Biochemist: The site on Yarrowia YALI0B08316p mixes greasy and aromatic side chains with acids that prefer water. How does a 68-residue minibinder cover such a surface without burying unpaired charges?

The target is: MAQVKLVSIISRENTPLFIGIYPGEGETTTQLEYDYSSLAYMALDYLGQQQNENAGTVSLLYVHKLAVYGMLTNTANKIVIGCEAQEGSESIEQFAKQVLKVLVAYKSNPFYDETETSIDSQGFRKEMAKVVDKWNKGEA

The starting binder is: SSKDLKKFWNMLRELEKKLKKNGYSTDEIIDIILSLVDEILKENPDLSDEEFEEEHSKKVKEFIKENQ

Predicted complex (target, then binder):
């Protein structure tokens, strides 16, 4: 199962709401944050042309160090997933459904503010890390 | 961490706009953007976020000047 290294959630205005970096053992995050966030940025050129009729469908957008996949949500958010190696898009769709569940749970909080410019919740960050860790260990 | 990714992405937007005006393809733009980041990290592995952003801005300006 290919390792997920990057999960990004991007607003409908193309601003970064969340960037999660998930290094393997022995890797540090400091060298990866700018590198992998620029991969998420470049995904916008491909996702900005997709229509809402394709919401929920994961596509491989490009490959550069990671296989970069993207998906539109029904609320016009974008989800970007970076994998160490290519997987089938159907496999990545199963992972993306778990990412979406974390996002939907966050938005279901009565104090959620749709005008937020970033997701700064440590609870959100921890839940996302659990989803990635479970997937990377083959438990999903 | 919530690094100042909005500021970083705004810099990437400006660079991408200039590269598109100069006729670079999307694949070339991806390679250029990512290579500048790689170069900085190789040369300066322990930069603070502020130091990285300063060095990145410098490299972007130098690249644009050399390729006009």
């Amino acid at each position: 199962m290919a390792q997920v290294k990057l999960v990004s959630i991007i607003s409908r205005e193309n601003t970064p709401l969340f960037i999660g970096i998930y290094p393997g053992e022995g890797e540090t995050t400091t060298q990866l944050e700018y590198d992998y966030s620029s991969l998420a940025y470049m995904a916008l050129d491909y996702l900005g042309q997709q229509q809402n009729e394709n919401a929920g469908t994961v596509s491989l957008l490009y490959v550069h160090k990671l296989a970069v996949y993207g998906m539109l949500t029904n609320t016009a958010n974008k989800i970007v997933i970076g994998c160490e190696a290519q997987e089938g898009s159907e496999s990545i769709e199963q992972f993306a459904k778990q990412v979406l569940k974390v996002l939907v749970a966050y938005k279901s909080n009565p104090f959620y503010d749709e005008t937020e410019t970033s997701i700064d919740s440590q609870g959100f960050r921890k839940e996302m890390a659990k989803v990635v860790d479970k997937w990377n260990k083959g438990e999903a | 961490s919530s690094k100042d990714l909005k500021k970083f992405w705004n810099m990437l937007r400006e660079l991408e706009k200039k590269l598109k005006k100069n006729g670079y393809s999307t694949d070339e733009i991806i390679d250029i953007i990512l290579s500048l980041v790689d170069e900085i990290l190789k040369e300066n592995p322990d930069l603070s976020d502020e130091e990285f952003e300063e060095e990145h801005s410098k490299k972007v300006k130098e690249f644009i000047k050399e390729n006009q």

Structural biologist: We can compare binder mutations, each made on the best design so far, the reference. All structures and outcomes here are computed predictions, plausible but unmeasured.

Biochemist: Binder Asp49, in helix 3, grazes target Tyr34. What does D49S do to binding?

Structural biologist: It strengthens predicted binding and becomes the reference. Ser49 and binder Leu5 both settle against Tyr34, perhaps because an uncharged residue approaches the ring more easily.

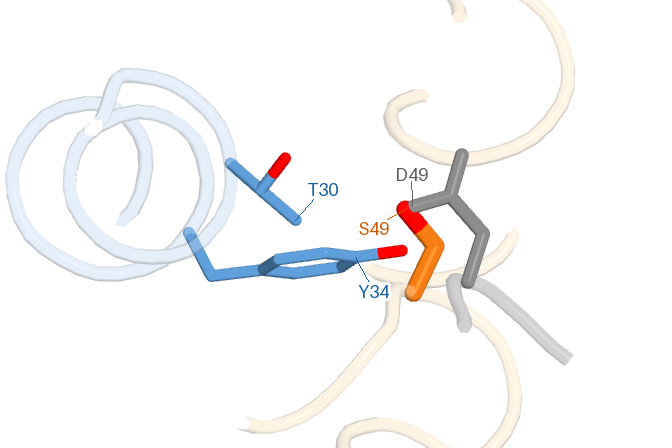
D49S is shown with the old side chain gray, the new one orange, and target Thr30 and Tyr34 blue. These views use one predicted model apiece and draw its polar contacts as dashes; a bond that most other predictions lack is treated as absent in the text.

Biochemist: The backbone of binder loop residue Asn44 hydrogen-bonds to target Gln31. Is N44L good or bad news?

Structural biologist: Bad news: predicted binding suffers. Leu44 only brushes Gln31, without the bond, so asparagine may help shape the loop.

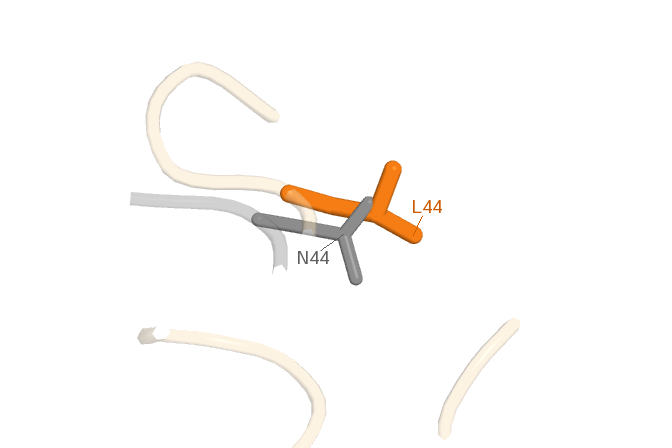
N44L is shown with no target residue close enough to draw.

Biochemist: Binder Lys6, in helix 1, touches target Pro16 and hydrogen-bonds to Thr117. Is binding lower or higher after K6V?

Structural biologist: Neither, in the prediction. Val6 keeps only the Pro16 contact, suggesting that the Thr117 bonds add little.

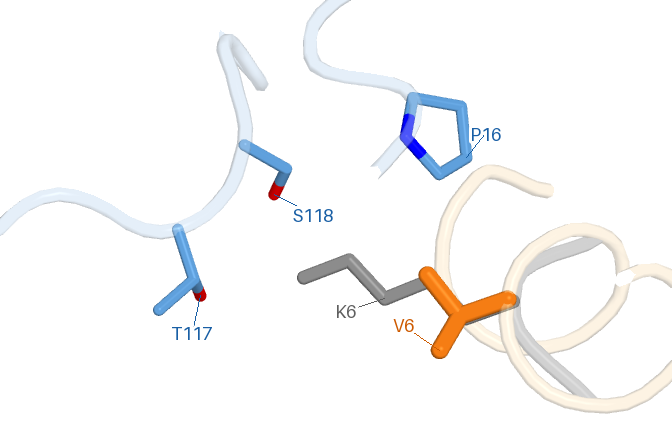
K6V appears beside target Pro16, Thr117 and Ser118.

Biochemist: Binder Trp9, in helix 1, nestles among target Ile10, Pro16, Ala40, Tyr41 and Leu44, hydrogen-bonding to Ser37's backbone. Should I prioritize W9M?

Structural biologist: No, predicted binding falls sharply. Met9 reaches target Ile19 but loses Ile10, Leu44 and the hydrogen bond. A thin, flexible chain probably cannot replace the broad indole.

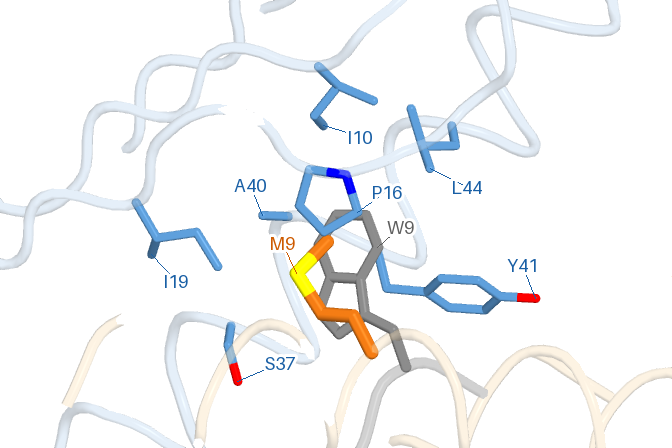
W9M is shown among target Ile10, Pro16, Ile19, Ser37, Ala40, Tyr41 and Leu44.

Biochemist: Binder Phe8, in helix 1, rests against target Tyr34 and Ser38. What does F8Y do?

Structural biologist: Nothing notable; predicted binding holds steady. Tyr8 adds a hydrogen bond to Ser38, which may only repay the cost of taking its hydroxyl from water.

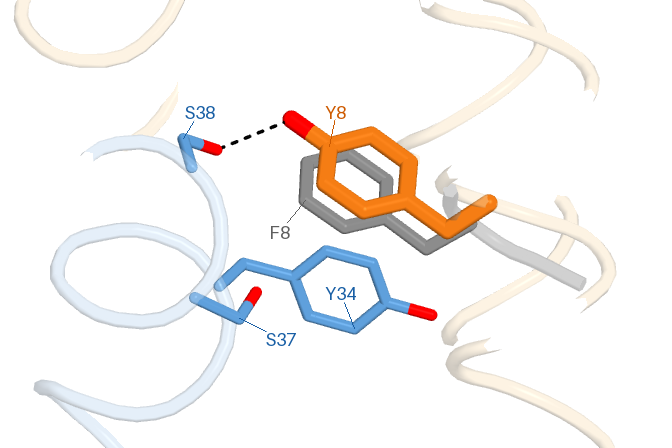
F8Y appears with target Tyr34, Ser37 and Ser38.

Biochemist: Binder Ser49 now lies against target Tyr34. Is S49N good or bad news?

Structural biologist: Neutral news, as modelled. Asn49 keeps that contact, so another uncharged polar residue seems acceptable. The reference retains serine.

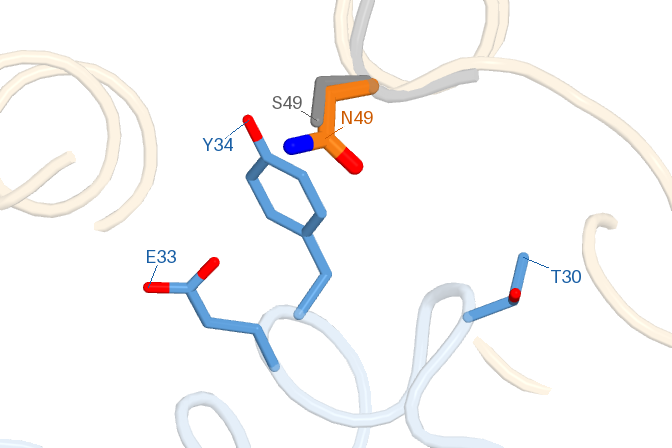
S49N is shown near target Thr30, Glu33 and Tyr34.

Biochemist: Binder Phe52, in helix 3, also meets target Tyr34. Is binding lower or higher after F52I?

Structural biologist: Lower, in the prediction. Ile52 still touches Tyr34, but a branched chain probably matches it less well than a flat ring.

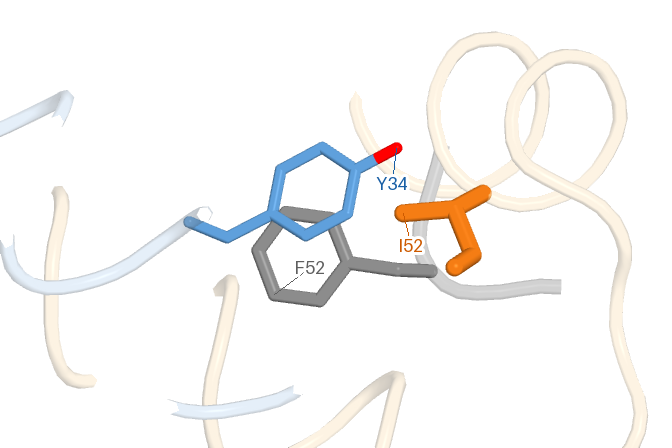
F52I appears beside target Tyr34.

Biochemist: Binder Asp38, in helix 2, salt-bridges to target Lys65 and hydrogen-bonds to His64, near the like-charged Asp35. Should I prioritize D38N?

Structural biologist: No particular reason; predicted binding is unchanged. Asn38 hydrogen-bonds to Lys65, and relief from repulsion may offset the lost attraction.

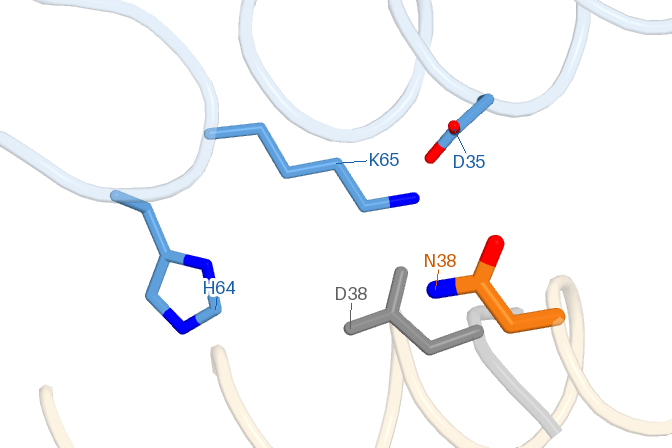
D38N is shown with target Asp35, His64 and Lys65.

Biochemist: Back at binder Phe52, against target Tyr34, what does F52L do?

Structural biologist: It weakens predicted binding. Leu52 reaches Tyr34, but binder Glu53 loses its hold on that residue. Greasiness alone seems insufficient.

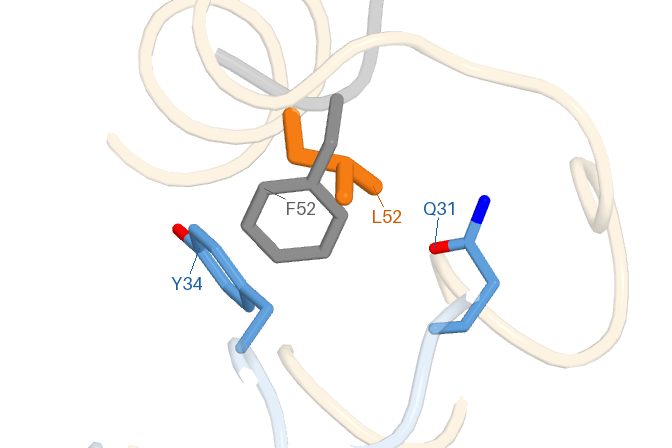
F52L appears near target Gln31 and Tyr34.

Biochemist: Binder Trp9 fills the hollow around target Ile10, Ala40 and Leu44. Is W9K good or bad news?

Structural biologist: Very bad news for predicted binding. The binder cannot be placed reliably, so its new contacts are unknown. Burying a charge there is probably costly.

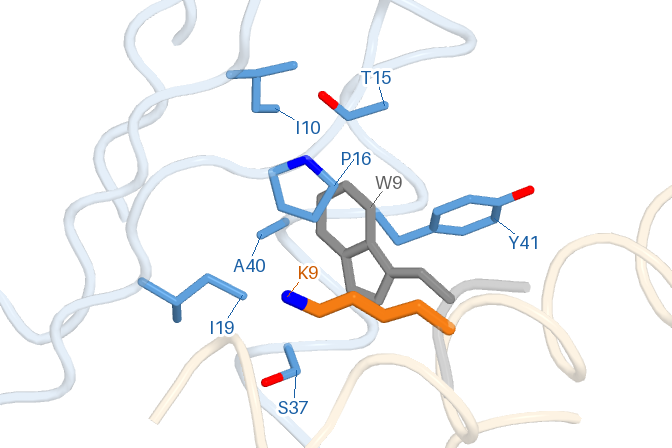
W9K is shown with target residues including Ile10, Pro16, Ser37 and Tyr41.

Biochemist: Binder Pro45, in the loop, hydrogen-bonds through its backbone to target Gln31. Is binding lower or higher after P45I?

Structural biologist: Much lower, as modelled. Ile45 keeps the bond, so the contacts don't explain this round. Proline's rigidity may support the loop.

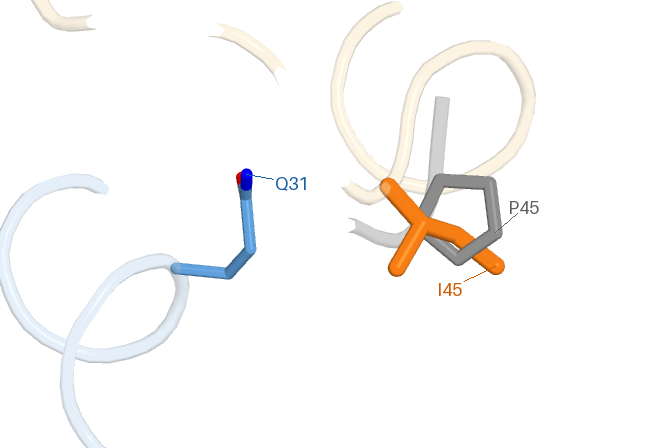
P45I appears beside target Gln31.

Biochemist: Returning to binder Ser49, against target Tyr34, should I prioritize S49V?

Structural biologist: No, predicted binding drops steeply. Val49 touches Tyr34 and bonds to it through its own backbone, but binder Leu5 and Glu53 lose that ring. A branched, greasy residue may disturb how helix 3 sits.

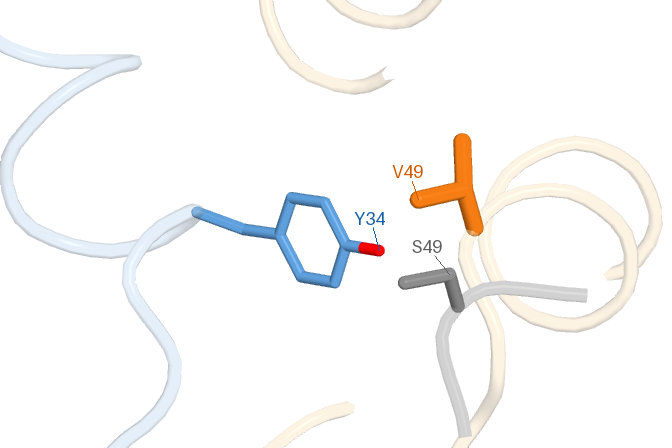
S49V is shown by target Tyr34, with the old binder overlaid on the new pose.

Biochemist: Binder Phe8 contacts target Tyr34 and Ser38. What does F8L do?

Structural biologist: Predicted binding holds steady. Leu8 keeps Tyr34 and releases Ser38, so hydrophobic bulk apparently suffices here, aromatic or not.

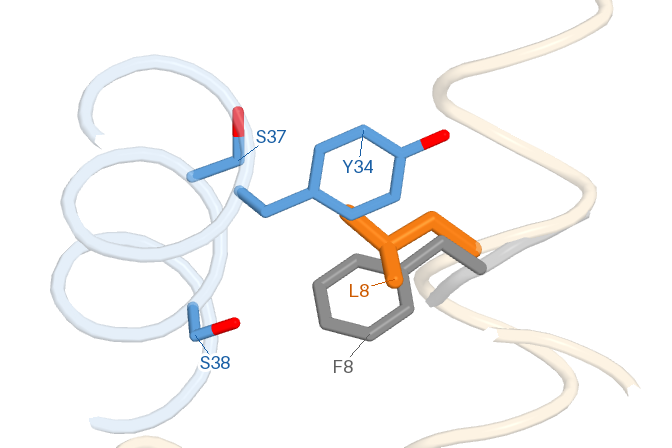
F8L appears with target Tyr34, Ser37 and Ser38.

Biochemist: Is F52V, where the binder's phenyl ring meets target Tyr34, good or bad news?

Structural biologist: Bad news: predicted binding suffers. Val52 makes no lasting target contact, probably being too short, and binder Glu53 loses Tyr34 as well.

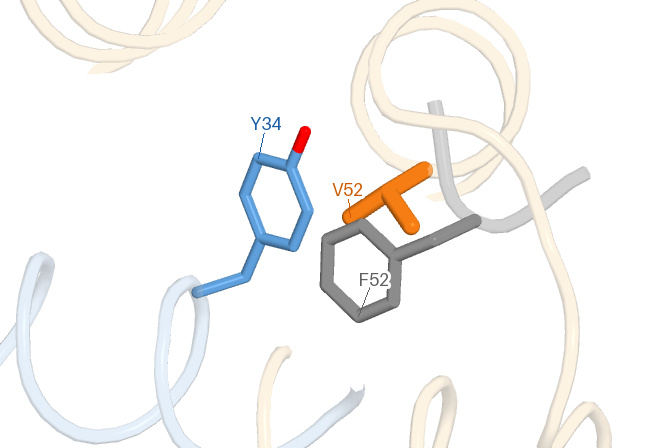
F52V is shown with target Tyr34.

Biochemist: At that same contact with target Tyr34, is binding lower or higher after F52W?

Structural biologist: The prediction is lower. Trp52 touches Tyr34, but binder Ser49 no longer does. With aliphatic replacements also worse, phenylalanine's particular size and shape seem to matter.

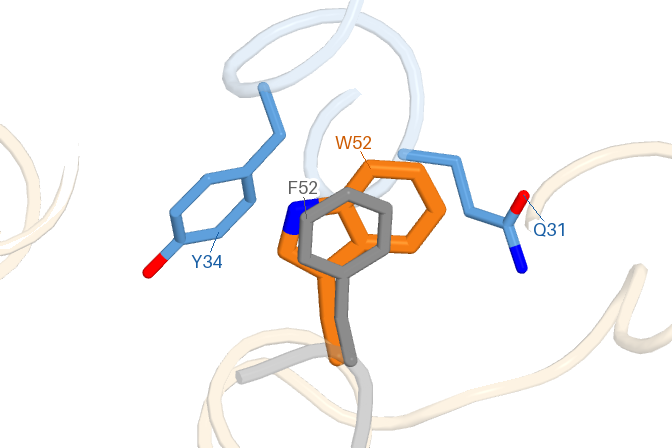
F52W appears near target Gln31 and Tyr34.

Biochemist: Binder Lys6 reaches target Pro16 and Thr117. Should I prioritize K6N?

Structural biologist: No particular reason; expected binding is unchanged. Like valine, Asn6 keeps only Pro16. Water may readily replace lysine's bonds to Thr117.

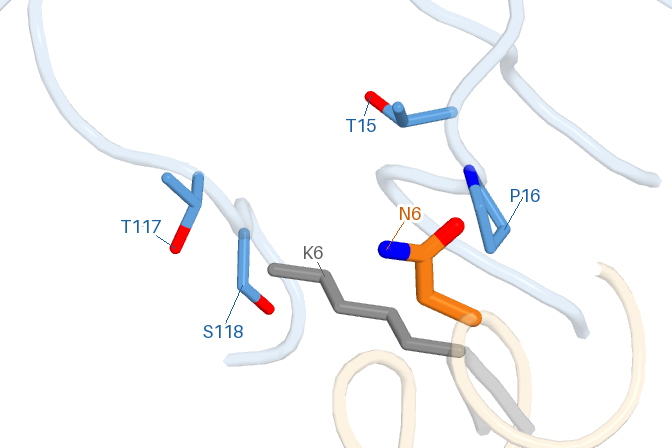
K6N is shown with target Thr15, Pro16, Thr117 and Ser118.

Biochemist: Binder Val37, in helix 2, only skims target Tyr34, Asp35 and Ser38 in the reference. What does V37I do?

Structural biologist: It strengthens predicted binding, and joins D49S in the reference. Ile37 rests against Tyr34, its extra carbon probably filling a gap, although contacts also shift elsewhere.

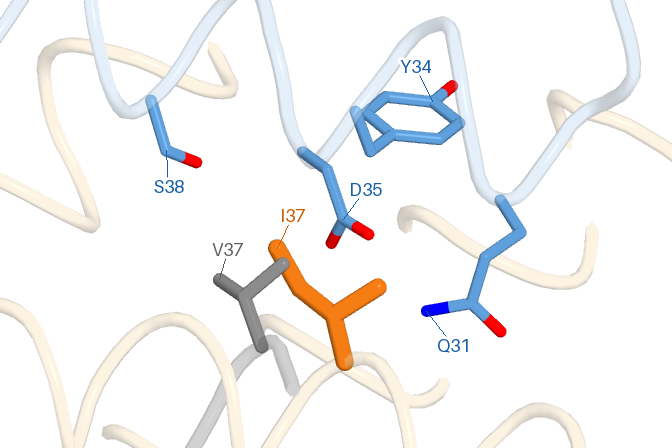
V37I appears among target Gln31, Tyr34, Asp35 and Ser38.

Biochemist: Binder Ile30, in helix 2, tucks against target Met42, Tyr62 and His64. Is I30Y good or bad news?

Structural biologist: Bad news: predicted binding suffers greatly. Tyr30 keeps Met42 but trades Tyr62 and His64 for target Asp45, while binder Glu16 loses its packing. The long ring probably cannot fit isoleucine's niche.

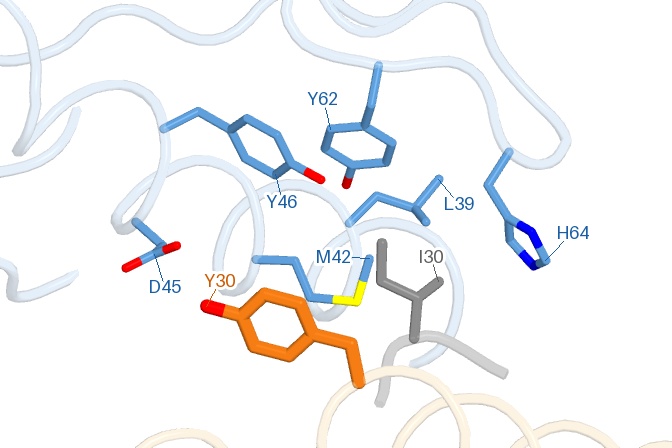
I30Y is shown among target Leu39, Met42, Asp45, Tyr46, Tyr62 and His64.

Biochemist: Binder Leu41, in helix 2, leans on target Thr30 and Gln31. Is binding lower or higher after L41K?

Structural biologist: Essentially the same, as modelled, so leucine stays. Lys41 hydrogen-bonds to Gln31's backbone and salt-bridges to target Asp35, perhaps just compensating for lost packing.

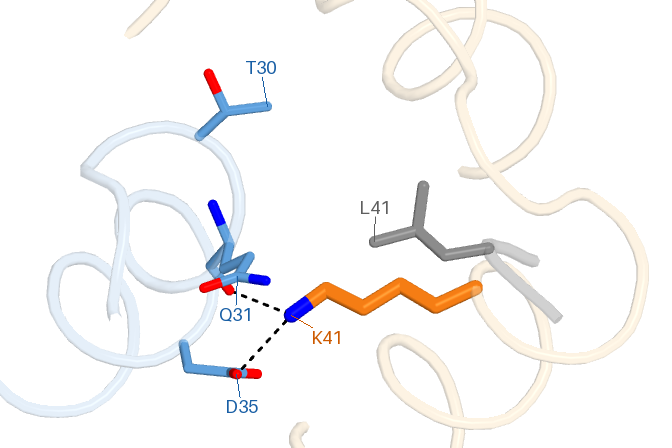
L41K appears with target Thr30, Gln31 and Asp35.

Biochemist: Which design comes out best overall?

Structural biologist: The one carrying D49S and V37I. It is predicted to bind far better than the start, with a confidently modelled interface.

Its sequence is: SSKDLKKFWNMLRELEKKLKKNGYSTDEIIDIILSLIDEILKENPDLSSEEFEEEHSKKVKEFIKENQ

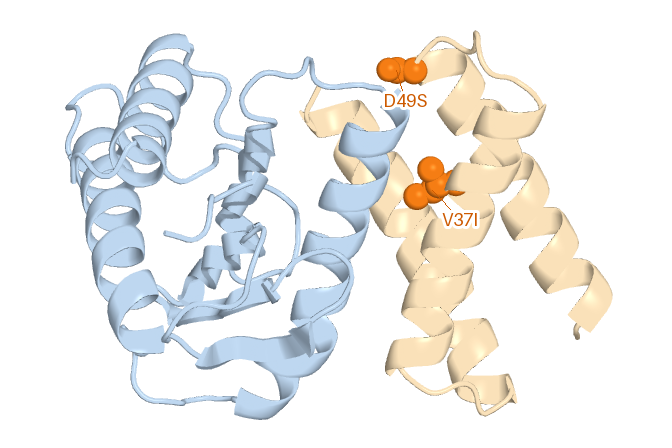
The final complex is shown with the target pale blue, the binder pale orange, and side chains differing from the start as orange spheres.

Biochemist: So what does this target want from a binder?

Structural biologist: The predictions favor closely fitted hydrophobic packing. Keep binder Trp9 in its hollow, bonded to target Ser37, and binder Ile30 against target Met42, Tyr62 and His64. Surround target Tyr34 with binder Ile37, Phe52 and a small, uncharged polar residue at 49, either serine or asparagine. Preserve Asn44 and Pro45 in the binder's loop.

Binder positions 6, 8, 38 and 41 look more forgiving, and new polar contacts there bring no predicted gain. Avoid methionine or lysine at 9, tyrosine at 30, valine or aspartate at 49, and aliphatic residues or tryptophan at 52.